# A nanobody interface on a Streptomyces DUF3151 protein

The binder covers the end of a helix and the short loop that follows it on a DUF3151 domain-containing protein from an unclassified Streptomyces. Neighboring helices add leucines and charged side chains to this surface. All structures here are predictions, and each effect on binding is judged from the modelled interface, with nothing measured.

Target sequence: MAIHQNLLGDVPPTHLPEEPEPRELLASGTPATEVAAKFPASSLPWALLADESFEAGDPVASYAYARTGYHRGLDALRRNGWKGHGPVPWEHEPNRGFLRALHALARAAQAIGETEEYERCSDFLRDSSPTAAQTLG

Starting nanobody (VHH): QVQLQESGGGLVQAGGSLRLSCAASGSIPRIHGRGWYRQAPGKLRELVAAINYVGIIVYADSVKGRFTISRDNAKNTVYLQMNSLKAEDTAVYYCNARERNKRKKEDYWGQGTQVTVSS

Here is the predicted structure of the unmutated complex.
């Protein structure tokens, strides 16, 4: 009898629904600022704005964009059965907007010296998706 | 100005493969997206695949699982690997680059390369 038998329950993964129009617009080159305005509840365009601002040397703007995408992603996760913890797999493409925003938030928090938030977000990313932590890190 | 040069088209048997390349040259400020479009005779030009600057990809439903878009940023080149080709894939294939910034909204197009899939 294996020690990890049925007495050790696993938290089921959360799979966000498809967002085909924001994804298609972004993939084909529509600026993230336009897509964020059209689909403000989608995490992905906010995550890209955070990336752009960070690369431009503006970690405070990056923090603000990342925070927006992160909270939009939390709202979507809760509507889709997430209970405050458990897997959010990177392998599920619709989850990637949240995971990108969470990574960007950790990165911006570190850059501005918010060490506790950097550590919290980094742990949260790793706990949600080890694949995302490895791919984005 | 950005110039795009397609290559890799040709005649191929059904079930075969081709790899298209699109090299970008010239004044390249900031390209937000790269893509492949195709136009068959008597039809409208349609998107085949696109990739943006952070690697987000979209495919037309008709090519999913058979075609793969990729890029080489060092060479400013985008590729389209086309596997399991069908007669309905016959078209002129155009590469596209999109510049979208505060001052410019520009689409750049190549001259096109013919892909012909024989039965």

Numbering is sequential along each chain and follows no antibody scheme. Mutations are always in the binder, and each round is compared with the parent, the best design so far.

## CDR2 and CDR3 at the end of the helix

Round 1 makes I51->V in CDR2, where the isoleucine only grazes target A27. The mutation is computed to be unfavorable, and no reliable pose emerges. So faint a contact does not explain this; I51 may support the loop from within.

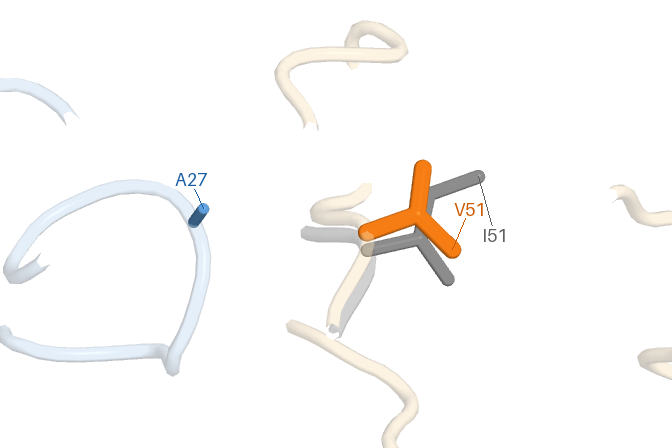
I51->V near target A27, with the old side chain gray, the new one orange and target residues blue. Only one of the repeated predictions is pictured each time, with dashes for its possible hydrogen bonds; a bond that most other predictions lack is treated as absent in the text.

In round 2, R98->G removes a CDR3 arginine that lies against target S28 and hydrogen-bonds to its backbone. This is computed to be unfavorable. The docking becomes uncertain, perhaps because glycine gives up both contacts and loosens the loop.

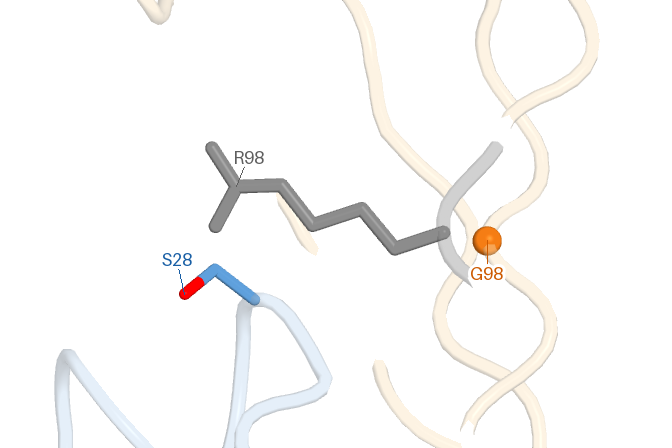
R98->G near target S28.

Round 3 tries A50->F at a CDR2 alanine resting on target S28. The computed effect is strongly unfavorable, with no dependable placement of the binder. There is probably no room for a ring where a methyl group meets the helix.

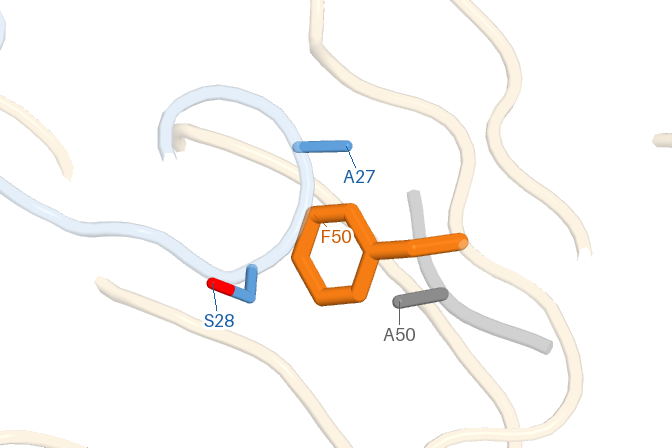
A50->F beside target A27 and S28.

Round 4 combines N52->L/Y53->F. Binder N52 contacts target L26 and A27 and hydrogen-bonds to both backbones, while binder Y53 packs and hydrogen-bonds with target E52. The pair is computed to be strongly unfavorable, and the pose is unresolved. Both mutations remove polar groups, so either loss could be responsible.

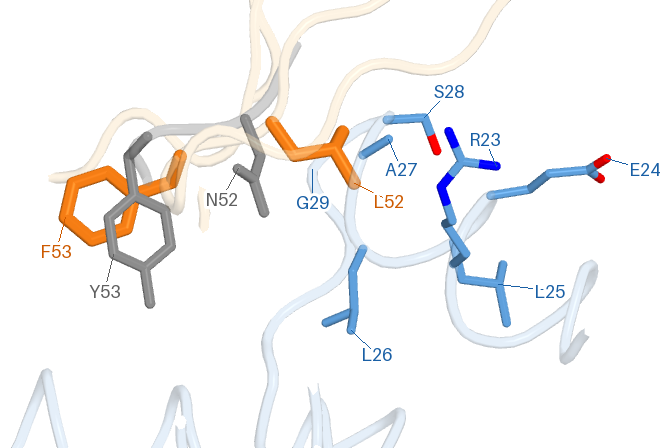
N52->L/Y53->F, laid onto the parent's pose, beside target R23 through G29.

## The CDR2 strand and neighboring contacts

Round 5 introduces V58->A, where the valine sits against target E24 and A27. It is computed to be strongly favorable and becomes the parent. A58 keeps the E24 contact, framework L47 now reaches E24 too, and binder A50 gains target A27. The smaller side chain seems to let this face settle closer to the helix.

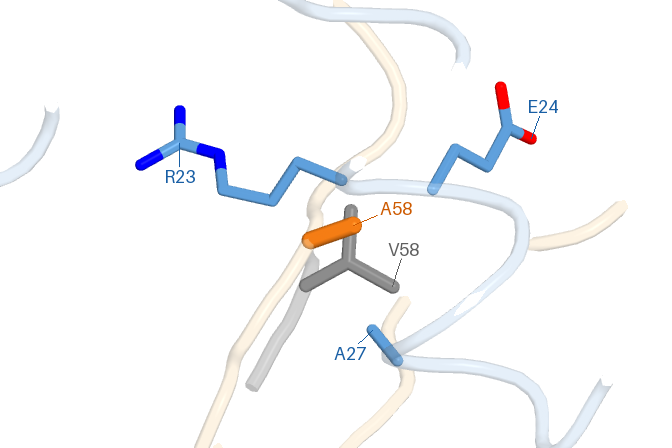
V58->A with target R23, E24 and A27.

Round 6 makes A50->R, replacing the alanine that now touches both target A27 and S28. The prediction is strongly unfavorable and gives no trustworthy pose. Arginine and phenylalanine share little but bulk, which points to limited space.

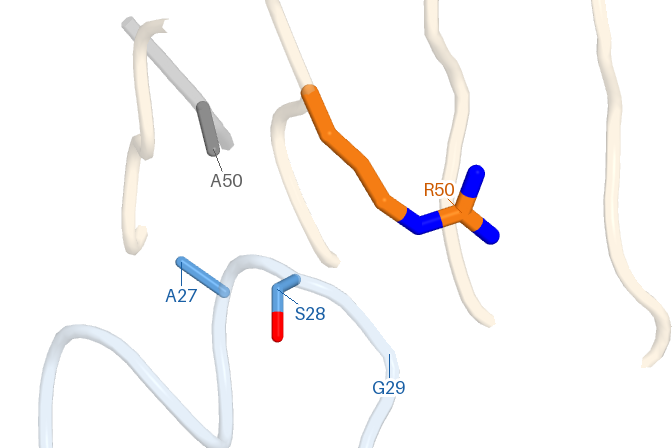
A50->R beside target A27, S28 and G29.

Round 7 pairs N52->S/K105->L. Binder N52 holds target L26 and A27, and K105 in CDR3 now only brushes target E34. Together they are computed to be unfavorable. S52 keeps the A27 contacts but loses L26, binder V54 leaves target L48, and L105 meets target P31. Serine may be too short to reach the L26 backbone, though the two effects cannot be separated.

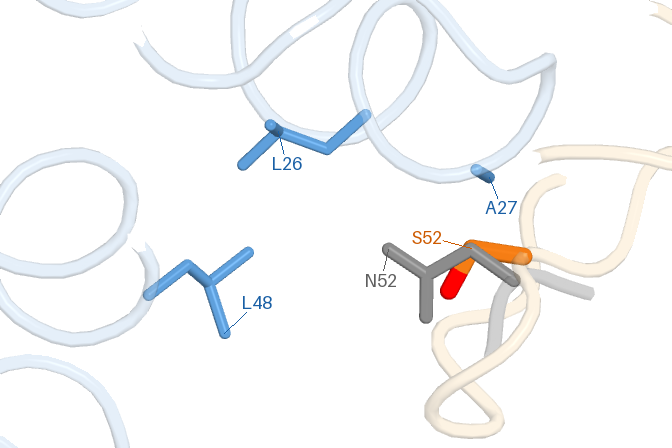
N52->S with target L26, A27 and L48.

In round 8, A58->G/R98->N alters the alanine on target E24 and the arginine that bonds to the target S28 backbone and lies on G29. The computed result is unfavorable. Both new residues make only glancing contact, binder L47 leaves E24, and binder N52 loses part of its hold. Binder K105 gains a bond to the S28 backbone, but binder D61 approaches the like-charged E24. The shorter side chains probably leave the interface underfilled.

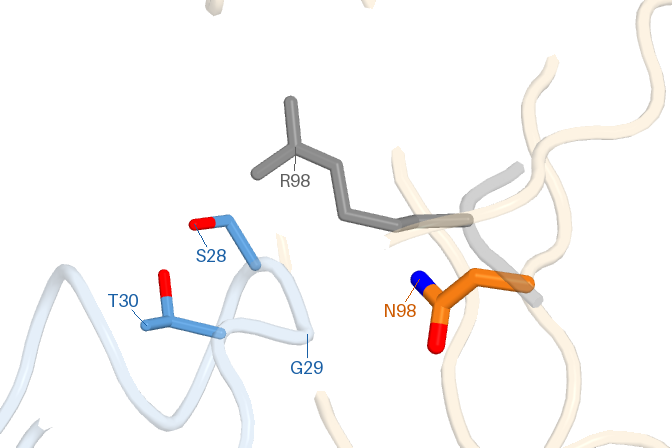
R98->N with target S28, G29 and T30.

Round 9 tests I57->Q/R98->H. Binder I57 lightly touches target R23 and A27, while binder R98 engages target S28 and G29. This pair is computed to be unfavorable. Q57 makes a backbone hydrogen bond to R23, but H98 merely skims S28. Losing the arginine's reach would fit rounds 2 and 8, although the glutamine may contribute.

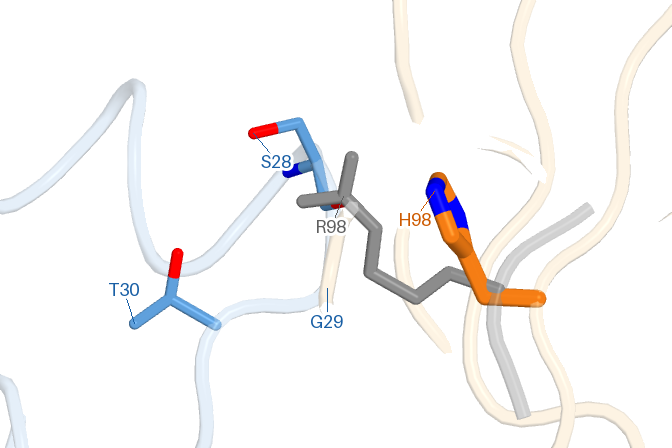
R98->H with target S28, G29 and T30.

## CDR1 and the tip of CDR2

Round 10 makes H32->Y/G33->S in CDR1. The histidine lies on target G29, and the glycine has only faint contact with target A27 through G29. The combination is computed to be favorable and is carried forward. Binder Y32 stays on G29 and hydrogen-bonds to target E52, while S33 packs on target S28 and bonds to its backbone. These polar contacts plausibly outweigh the lost backbone bond between binder N52 and target A27, but neither mutation can be credited alone.

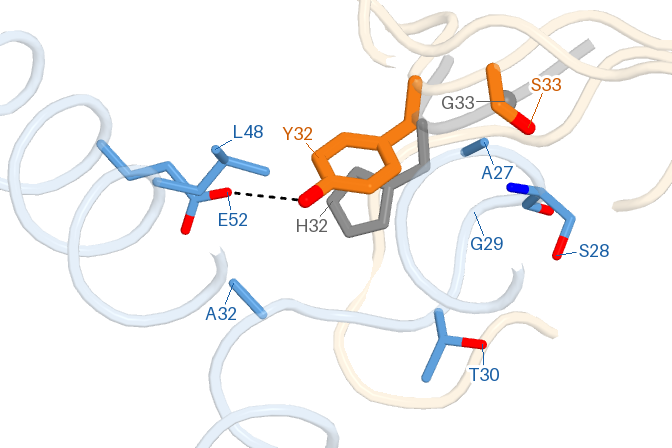
H32->Y/G33->S with target residues including S28, G29 and E52.

Round 11 tries N52->F, at the asparagine still bonded to the target L26 backbone and packed on L26 and A27. The computed effect is strongly unfavorable, and the binder finds no settled position. The ring cannot supply that hydrogen bond and likely crowds the helix.

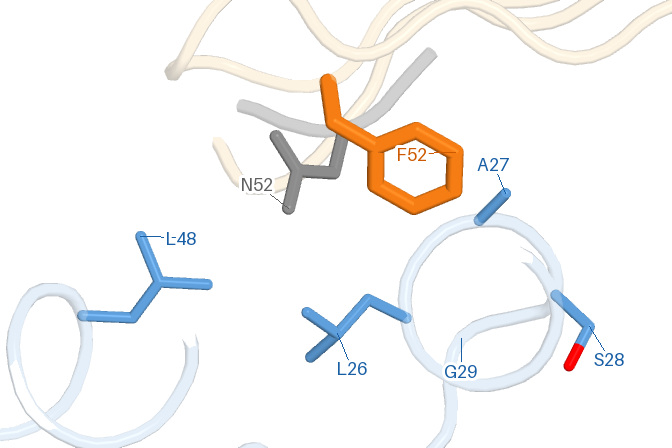
N52->F beside target L26 through G29 and L48.

Round 12 makes N52->D, exchanging the same contacting amide for a carboxylate. It is computed to be strongly unfavorable, again without a credible pose. Since size hardly changes, chemistry is the likely cause: a helix end exposes backbone carbonyls, which suit asparagine's hydrogen-bond donor and disfavor a negative charge.

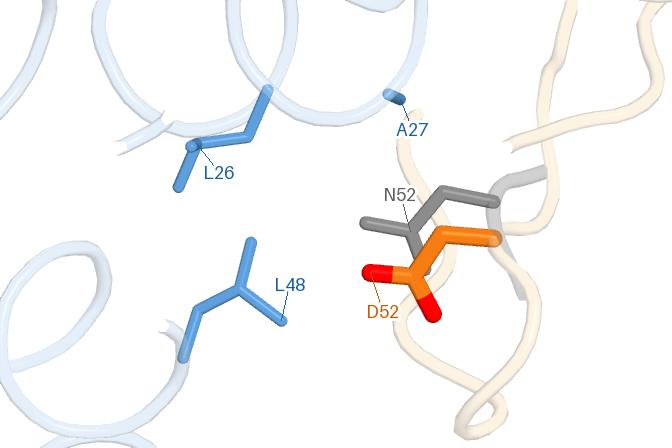
N52->D with target L26, A27 and L48.

In round 13, V54->A shortens a CDR2 residue that touches target L48 and bonds through its backbone to target R100. The mutation is computed to be favorable, making this the new parent. A54 keeps the bond and gives up L48, while binder Y53 gains packing on target E52. Less bulk may let the loop seat its tyrosine better.

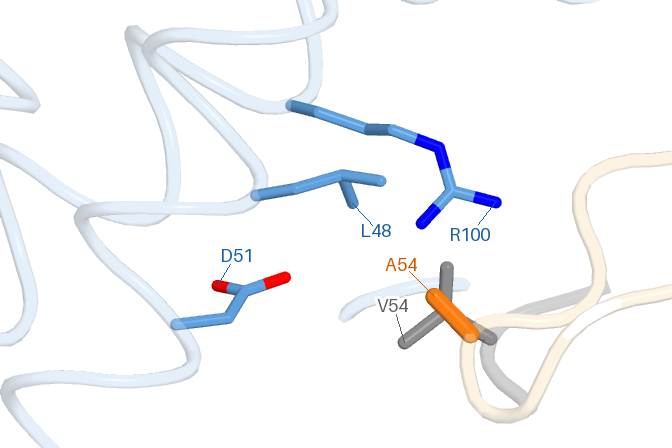
V54->A with target L48, D51 and R100.

## Along CDR2 and across to CDR1

Round 14 places A58->D where the alanine meets target E24. The computed outcome is unfavorable. D58 forms a salt bridge with target R23 but also presses against the negative E24, and binder L47 loses its E24 contact. Repulsion and added size probably cost more than the bridge returns.

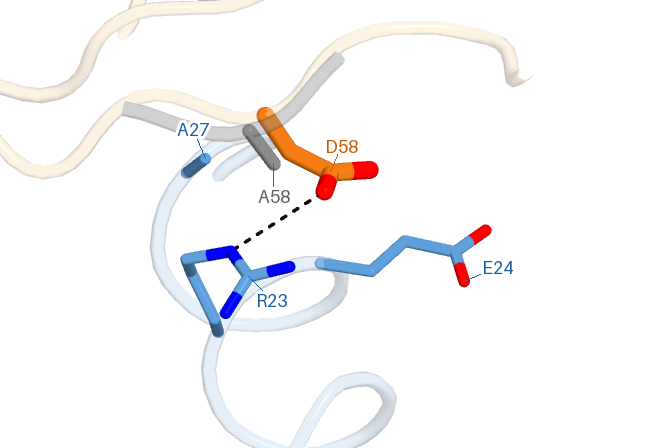
A58->D with target R23, E24 and A27.

Round 15 makes I57->V at a residue whose backbone hydrogen-bonds to target R23. It is computed to be neutral, and the parent stays. V57 keeps the bond, as expected of a contact that does not use the side chain.

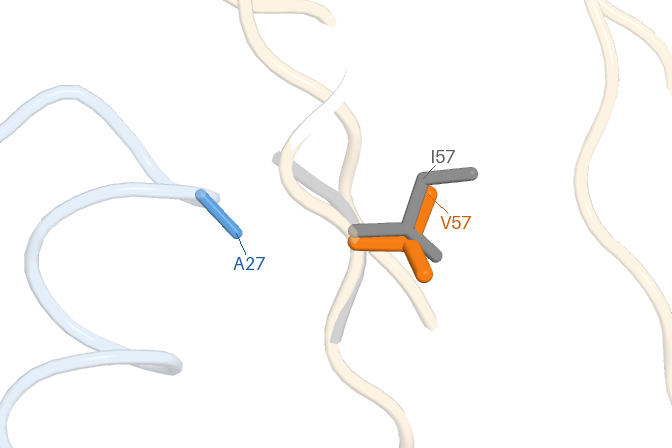
I57->V near target A27.

Round 16 joins S33->T/Y53->P. Binder S33 packs and hydrogen-bonds at target S28, and binder Y53 does both at target E52. The pair is computed to be strongly unfavorable. T33 touches target S28 and G29 without the hydrogen bond, and P53 has no consistent contact. Binder A54 gains target L48, but binder Y32 loses G29 and E52, and L47 leaves target E24. Losing both tyrosine bonds to E52 may matter most, though neither mutation is isolated.

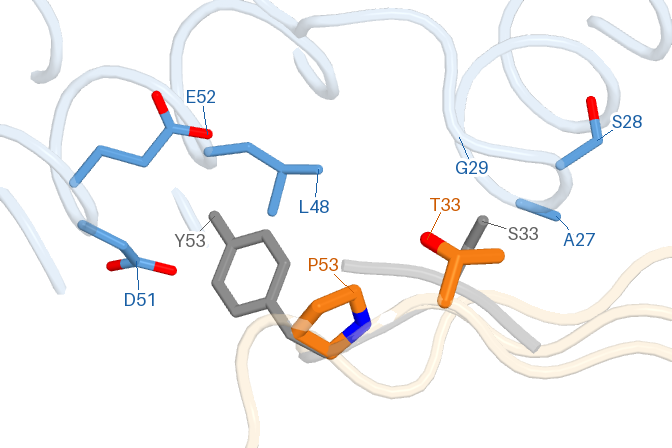
S33->T/Y53->P with target residues including S28, G29 and E52.

Round 17 tests Y32->R/I56->F. The tyrosine engages target G29 and E52, and the isoleucine rests on target A27 and L44. The computed effect is strongly unfavorable. R32 touches target G29 and P31 but misses E52, F56 adds target L26, L48 and R100, and binder S33 bonds to the G29 backbone. The lost E52 bond or crowding by the ring could outweigh these additions.

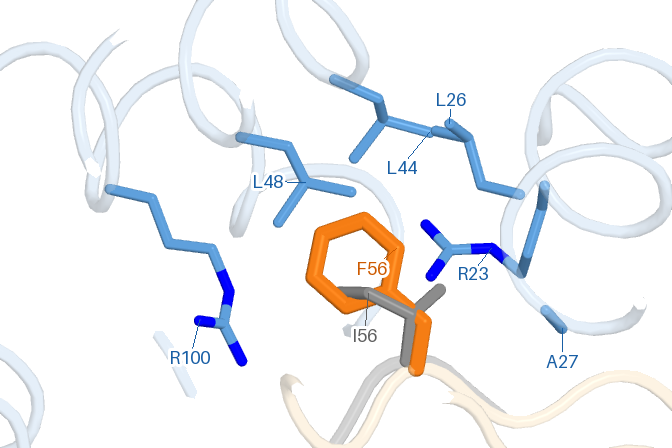
I56->F with target residues including L26, A27, L44, L48 and R100.

Round 18 combines N52->L/I56->S, changing the asparagine on target L26 and A27 and the isoleucine on target A27 and L44. This is computed to be strongly unfavorable, and the pose is indeterminate. Leucine removes a hydrogen-bond donor and serine removes nonpolar packing; either could account for the result.

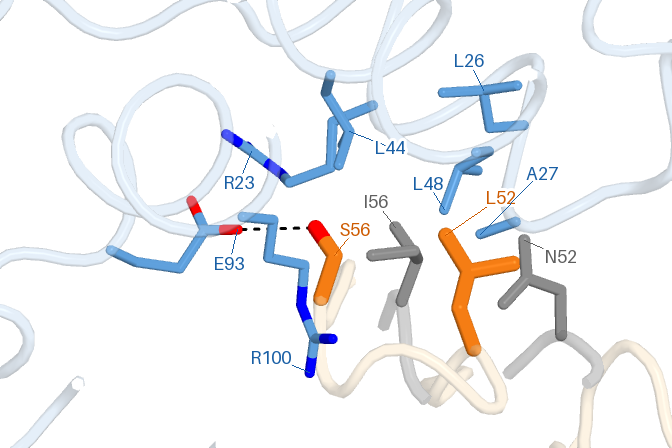
I56->S/N52->L with target residues including L26, A27, L44 and L48.

## The whole interface

The best design is the round 13 parent, carrying H32->Y/G33->S/V54->A/V58->A. It has a confidently modelled interface and is computed to be far more favorable than the start.

Final sequence: QVQLQESGGGLVQAGGSLRLSCAASGSIPRIYSRGWYRQAPGKLRELVAAINYAGIIAYADSVKGRFTISRDNAKNTVYLQMNSLKAEDTAVYYCNARERNKRKKEDYWGQGTQVTVSS

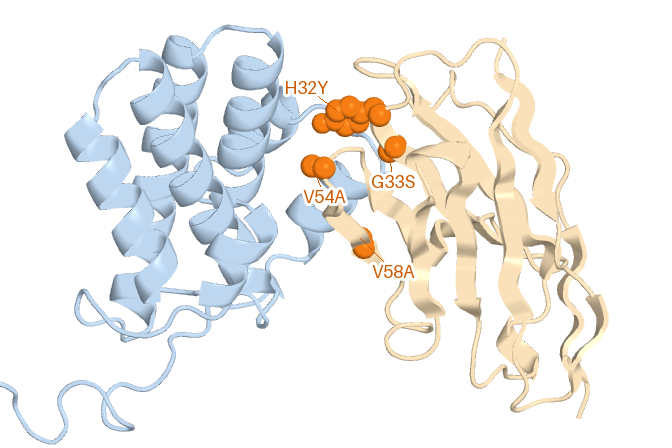
The final complex, with the target pale blue, the binder pale orange and side chains that differ from the start as orange spheres.

The predictions favor a close fit around target L26 through G29, with hydrogen bonds to the exposed backbone. Binder position 52 wants asparagine, and serine at 33 supplies a second such bond. Tyrosines at binder 32 and 53 both reach target E52, although their separate contributions are untested. Isoleucine at 56 covers target A27 and L44. Arginine at 98 is worth keeping, as every variant without it fares worse, and so is isoleucine at 51.

Alanine is favored at binder 50, 54 and 58, apparently letting neighbors reach the target. Position 57 bonds through its backbone and accepts isoleucine or valine. The predictions argue against bulk at 50, a ring or an acid at 52, and negative charge at 58 beside target E24. Extra contacts alone do not improve predicted binding, and they coincide with worse results when the bonds to target E52 are lost.